Side-chain replacements in a minibinder against a molybdopterin synthase subunit

The target is the molybdopterin synthase sulfur carrier subunit from Thermocladium.

Target sequence: MRIKVWFLATLFNLAGDLWINMAVPDGATINDLLQAISNIKPAVIHAVMDGERLKRDYIITVNGRDIAFLSGSMTVLREGDEVAIFPSLILS

Starting binder, the first reference: SRLAGSPEERRELLKSFIADMAEIRKSEGYDPDEARTPRLLLAAFVEALPPEELEGLSEEEREIVREALEFARRHPEDFGFFLRRVQ

Predicted starting complex, target first:
Amino acid sequence: MRIKVWFLATLFNLAGDLWINMAVPDGATINDLLQAISNIKPAVIHAVMDGERLKRDYIITVNGRDIAFLSGSMTVLREGDEVAIFPSLILS
Amino acid sequence: SRLAGSPEERRELLKSFIADMAEIRKSEGYDPDEARTPRLLLAAFVEALPPEELEGLSEEEREIVREALEFARRHPEDFGFFLRRVQ
Repeated sequence: MRIKVWFLATLFNLAGDLWINMAVPDGATINDLLQAISNIKPAVIHAVMDGERLKRDYIITVNGRDIAFLSGSMTVLREGDEVAIFPSLILS
Repeated sequence: SRLAGSPEERRELLKSFIADMAEIRKSEGYDPDEARTPRLLLAAFVEALPPEELEGLSEEEREIVREALEFARRHPEDFGFFLRRVQ
């Protein structure tokens, strides 16, 4: 299945792309997507991850919804989902 | 919720989101519906900022902000979700 991934604000410079399409296995989770991203854009993953956990300074959304309100890193993706990664400096 | 960071850091971030949208608008095959997340995010960020932090934007930057706010107004359900995350 194909997923659109946005690298917004400060992540754009690290990624070298504002967005990409990724092919991932059917039933892939956010964790699987992050692993796939690490293979092609390791600088992005190094900046946003601490081990297997997303740093508190960053947000991941699926179709505009923060994965914290879904299943976190175990959130299941569907064909054509839009994932965005961006800094959380706005949030308290 | 209170805004994190200094006014200078927030302005840098605002400029970064505006630049993201400027880059999207230049893309061949630009489709307004494909750029939902960056538009809603920019709109939510602008709504959270003190009005004085929106001053000094260029005419092009103001147009980009206006377009994001108009898009958010046409998608109130999605925008409401983003507002809860940034406010």

All structures and binding effects here are computed rather than measured, and may be mistaken.

1. Ala4Gly, in the binder's N-terminal loop, is predicted to improve binding. Glycine gives up alanine's packing against target Leu89 but keeps the hydrogen bond between their backbones. Added flexibility may ease that pairing, though the contacts do not explain the gain. This mutant becomes the reference.

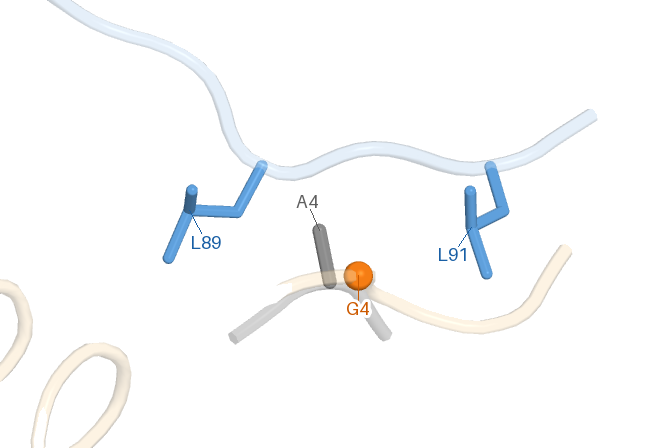
Ala4Gly beside target Leu89 and Leu91, with the old side chain gray, the new one orange and target residues blue. Throughout, dashed lines are the polar contacts of just the one model drawn; the text goes by what most predictions agree on, which may be fewer bonds.

2. With Arg2Phe, Gly4Trp and Phe81Tyr, predicted affinity is lower. Both loop positions keep their backbone hydrogen bonds, and Trp4 adds packing on target Leu89 and Leu91. In helix 4, Tyr81 hydrogen bonds to the backbone of target Asp66. These added contacts leave the decline unexplained, and the reference stands.

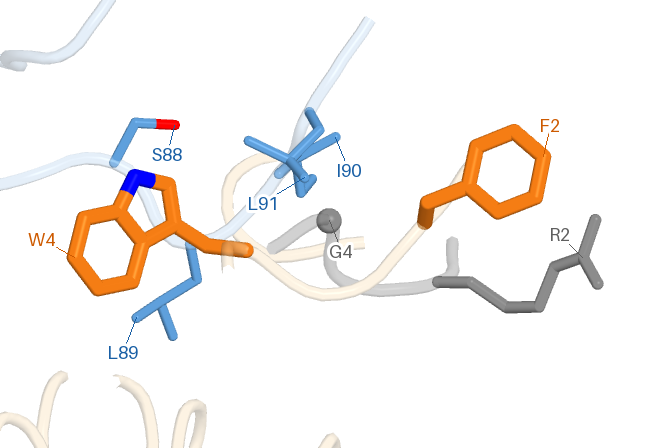
Gly4Trp and Arg2Phe alongside target Ser88, Leu89, Ile90 and Leu91.

3. Arg2Gln, Phe17Tyr and Val86Glu leave predicted binding essentially unchanged. Gln2 loses the backbone hydrogen bond to target Leu91, while Tyr17 in helix 1 gains one to the backbone of target Pro87, so the effects may cancel. Binder position 86 has no lasting contact before or after. The reference is retained.

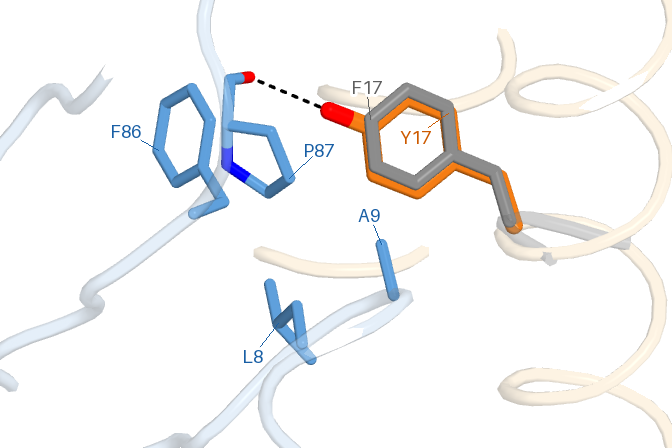
Phe17Tyr near target Leu8, Ala9, Phe86 and Pro87.

4. Asp20Ser, Arg85Gln and Val86Ala are predicted to impair binding severely. The mutant has no reliable modelled placement and is discarded. In the reference, Asp20 of helix 1 lies against target Leu8 and Leu18 and hydrogen bonds to the Ala9 backbone. Serine may be too short for this role, although the helix 4 replacements could also contribute.

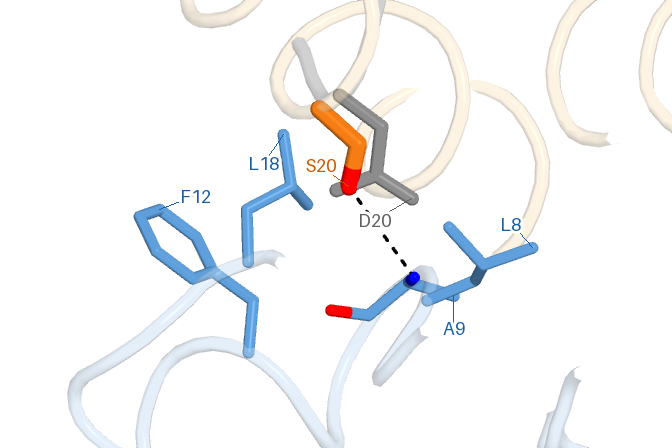
Asp20Ser with target Leu8, Ala9, Phe12 and Leu18.

5. Arg10Pro, Ser16Asp and Phe17Tyr, all in helix 1, are computed to be unfavorable. Asp16 and Tyr17 still touch target Ala9, but Pro10 loses arginine's contact with target Leu89, and binder Gly4 loses its backbone bond there. Proline may distort the helix and displace the preceding loop. None is adopted.

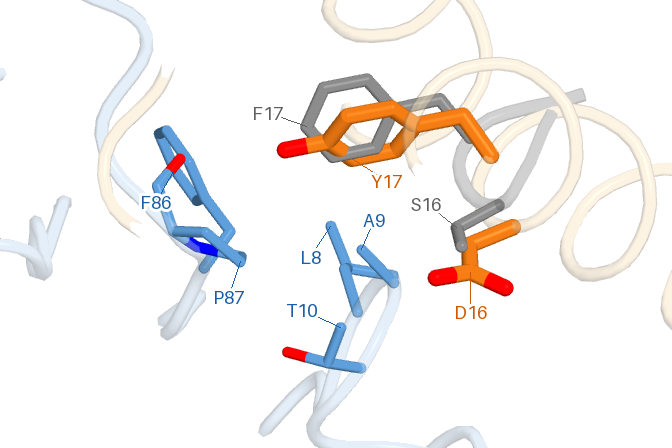
Phe17Tyr and Ser16Asp near target Leu8, Ala9, Thr10, Phe86 and Pro87.

6. Predicted affinity is much lower with Glu23Arg, Leu41Phe and Phe82Leu. Arg23 in helix 1 keeps target Phe12 but loses Leu18. Phe41 in helix 2 reaches target Thr61 as well as Phe86, while Leu82 in helix 4 only grazes target Gly64. An aromatic ring may cover that exposed glycine better than leucine does. The reference stays.

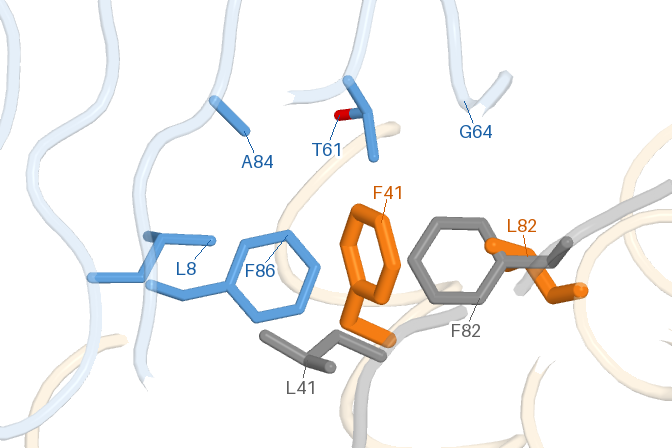
Leu41Phe and Phe82Leu with target Leu8, Thr61, Gly64, Ala84 and Phe86.

7. Leu13Tyr, Thr37Ser and Leu41Ile are predicted to diminish binding sharply. Tyr13 in helix 1 adds a hydrogen bond to the backbone of target Pro87. Ser37 in helix 2 keeps threonine's bond to target Glu82 and adds another to the Gly64 backbone, and Ile41 stays on target Phe86. The contacts do not account for the loss, and the mutant is set aside.

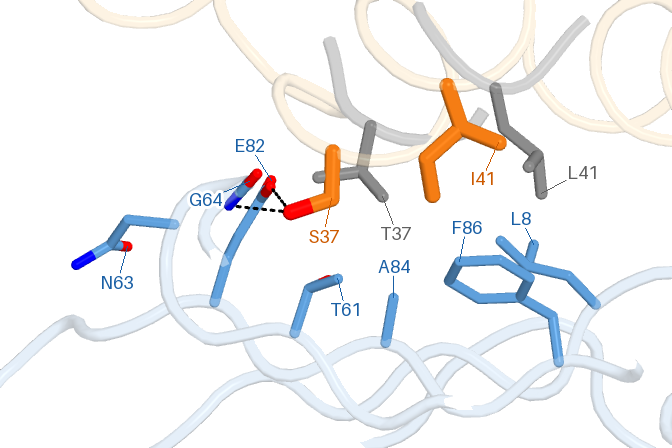
Thr37Ser and Leu41Ile near target Leu8, Thr61, Gly64, Glu82 and Phe86.

8. Phe17Leu and Phe45Tyr are predicted to impair binding. The smaller Leu17 hardly reaches target Ala9. Tyr45 in helix 2 newly packs against target Leu89 and Leu91, but binder Gly4 loses its backbone bond to Leu89, perhaps because tyrosine crowds the loop. The reference is unchanged.

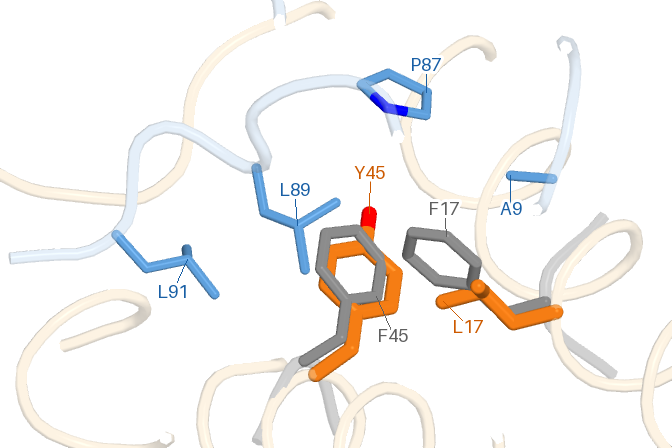
Phe17Leu and Phe45Tyr with target Ala9, Pro87, Leu89 and Leu91.

9. For Leu41Met, Leu83Ser and Arg84Pro, predicted affinity is lower. Met41 gains target Leu8 and Pro84 gains target Ile90, but Ser83 abandons leucine's packing on target Ile59 and Phe86. A small polar residue probably covers this hydrophobic patch poorly, and proline may disturb helix 4. These replacements are dropped.

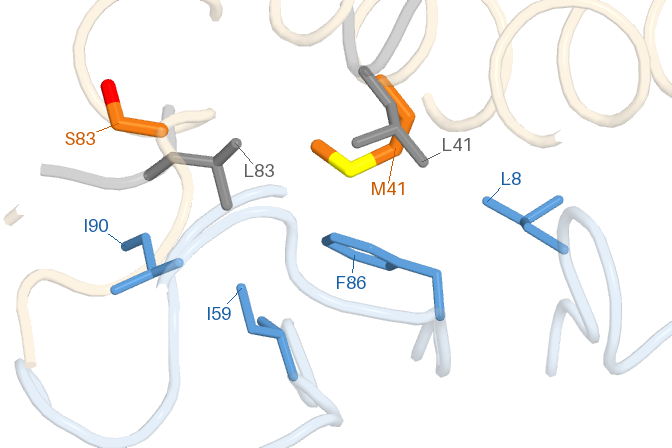
Leu41Met and Leu83Ser near target Leu8, Ile59, Phe86 and Ile90.

10. Leu13Phe, Glu34Gln and Ala35Ser are computed to be strongly unfavorable. No dependable binding arrangement emerges, so the reference remains. Binder loop positions 34 and 35 only brush the target in the reference, whereas Leu13 rests on target Pro87 and Leu89. A poor fit of the larger ring there is plausible but unproven.

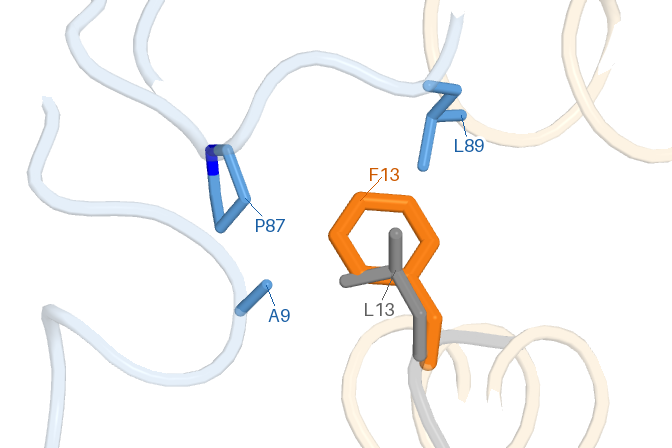
Leu13Phe beside target Ala9, Pro87 and Leu89.

11. Arg2Phe, Pro38Val and Leu41Phe are predicted to diminish binding greatly. The mutant cannot be placed with confidence and is not kept. In the reference, Pro38 meets target Trp6 and Leu8, and Leu41 meets target Phe86. Altering both may spoil the fit of helix 2 against these strand residues.

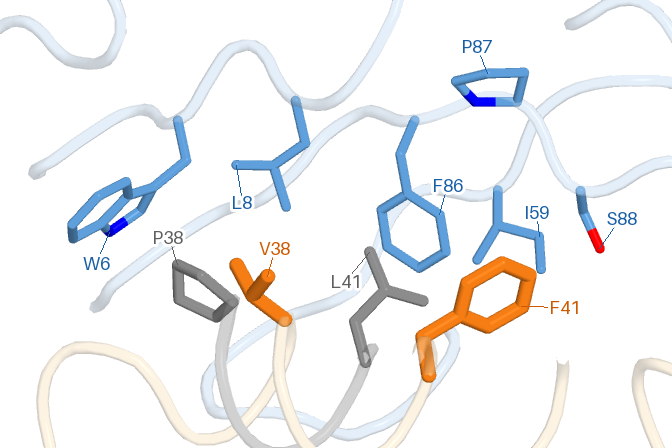
Leu41Phe and Pro38Val with target Trp6, Leu8, Ile59, Phe86, Pro87 and Ser88.

12. Gly4Ala, Leu41Val and Phe81Leu are predicted to boost binding. The restored Ala4 packs on target Leu89 and Leu91, Val41 touches target Leu8 as well as Phe86, and Leu81 stays against target Arg65. Binder Phe17 and Thr37 also gain target Leu8 and Trp6, respectively, suggesting that compact valine lets the helices settle closer, though its effect is not isolated. This is the new reference.

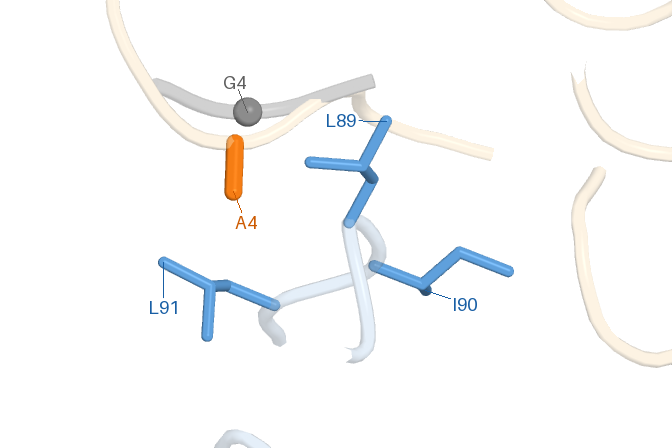
Gly4Ala alongside target Leu89, Ile90 and Leu91.

13. With Ser16Asp, Glu34Arg and Arg85Glu, predicted affinity is higher. Asp16 stays on target Ala9, and Arg34 remains peripheral. In helix 4, the charge reversal at position 85 trades a salt bridge with target Asp66 for one with Arg65, adding a hydrogen bond to the Asp66 backbone and packing on Phe69. This rearrangement may underlie the gain. All three enter the reference.

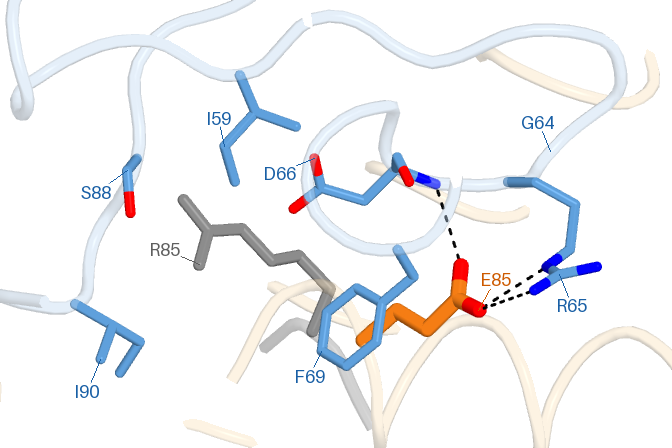
Arg85Glu near target Ile59, Arg65, Asp66 and Phe69.

14. Asp20Asn alone is computed to be unfavorable. Asparagine preserves the packing on target Leu8 and Leu18 and the hydrogen bond to the Ala9 backbone. Since the contacts match, charge is a likely explanation: a carboxylate generally accepts a hydrogen bond from a backbone NH more strongly than a neutral amide does. Asp20 is retained.

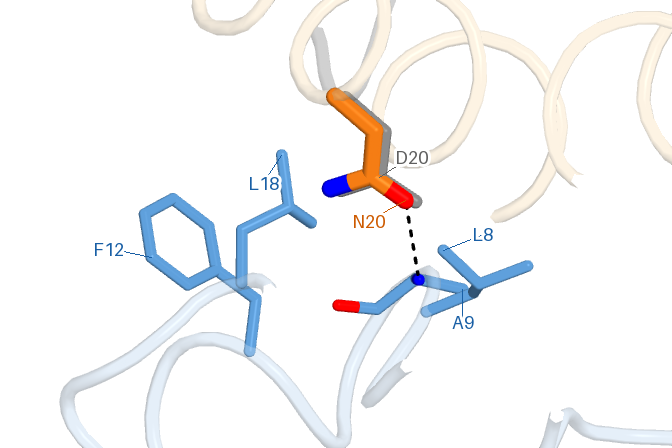
Asp20Asn with target Leu8, Ala9, Phe12 and Leu18.

15. Ser1Met, Leu13Asn and Pro38Phe are predicted to impair binding greatly. Met1 loses target Ile90, Asn13 moves from target Pro87 to Leu89, and Phe38 leaves target Trp6 for Phe86 while keeping Leu8. The binder shifts, breaking Ala4's backbone bond to target Leu89. The bulky ring in place of proline may force this movement. The reference stands.

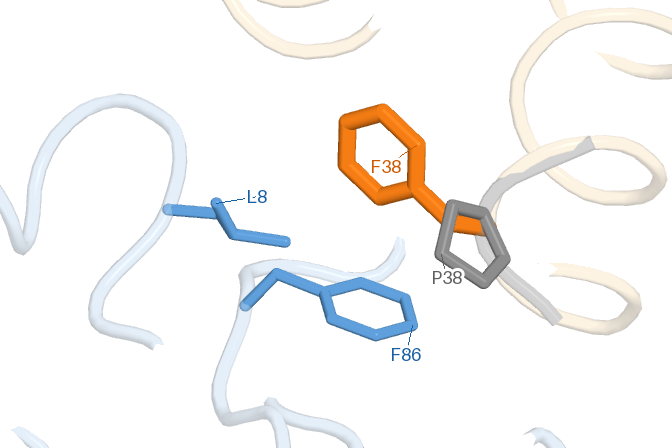
Pro38Phe near target Leu8 and Phe86, with the earlier binder superimposed on the mutant's pose.

16. Arg34Ile and Glu85Leu are predicted to improve binding. Ile34, like arginine, only skims target Lys4 and Trp6. Leu85 gives up the salt bridge to target Arg65 and packs on Thr61, Asp66 and Phe86 instead. Burying nonpolar surface may be worth more here than an exposed ion pair. The mutant becomes the reference.

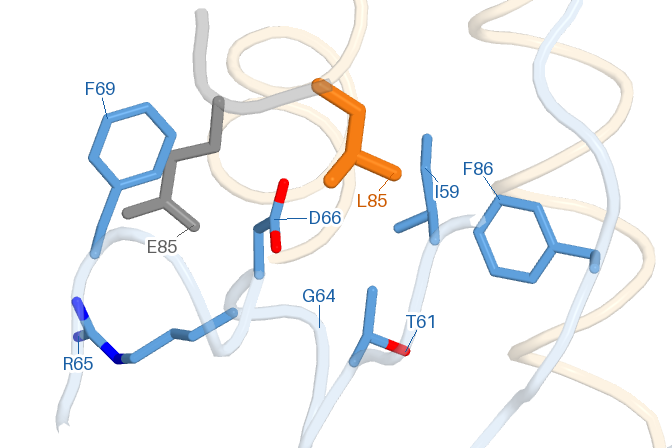
Glu85Leu with target Ile59, Thr61, Arg65, Asp66, Phe69 and Phe86.

17. Leu13Ile, Asp20Ala and Phe82Leu give a much lower predicted affinity. Ile13 leaves target Pro87 and Leu89 for Thr10, and Ala20 loses target Leu8 and the hydrogen bond to Ala9. Leu82 still meets target Gly64. Helix 1 appears to slip without its usual anchors, and the reference is kept.

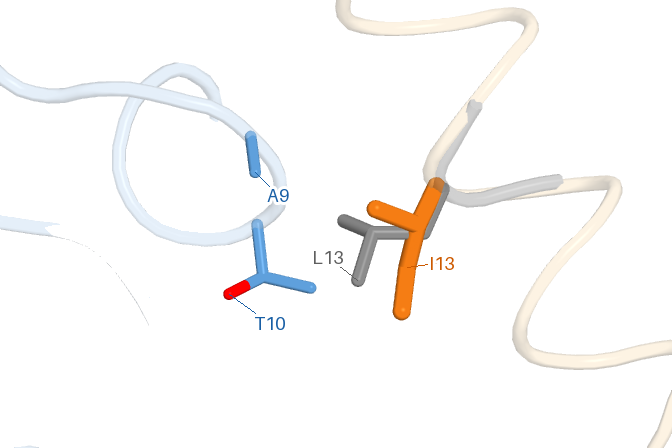
Leu13Ile near target Ala9 and Thr10, with the earlier binder superimposed on the mutant's pose.

The best design is mutant 16, with a confidently modelled interface and a far higher predicted affinity than the start. Its net replacements are Ser16Asp, Glu34Ile, Leu41Val, Phe81Leu and Arg85Leu.

Final binder: SRLAGSPEERRELLKDFIADMAEIRKSEGYDPDIARTPRLVLAAFVEALPPEELEGLSEEEREIVREALEFARRHPEDFGLFLRLVQ

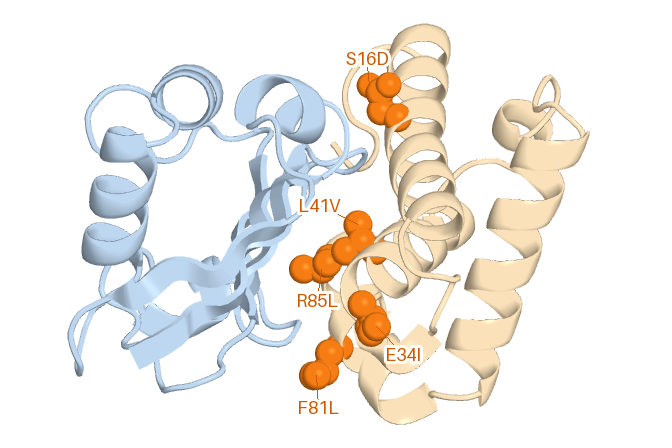
The final complex, with the target pale blue, the binder pale orange and side chains that differ from the start as orange spheres.

The predictions favor a largely hydrophobic binder face over target Trp6, Leu8, Phe86, Pro87 and Leu89, held by a few hydrogen bonds. The binder's N-terminal loop should pair its backbone with target Leu89 and Leu91, with glycine or alanine at position 4. Helix 1 favors leucine at 13, an aromatic ring at 17 and aspartate at 20 for the target Ala9 backbone. In helix 2, Thr37 bonds to target Glu82, while compact Pro38 and Val41 cover the target's strands. In helix 4, Phe82 lies over target Gly64, and leucine appears to suit position 85.

The predictions argue against removing the charge of Asp20, the only loss traced to a single replacement. Less certainly, because these changes came in combinations, they disfavor replacing Leu13 or Phe82, placing aromatic rings at 38 or 41, and introducing proline at 10 or 84. Extra contacts alone do not ensure a higher predicted affinity.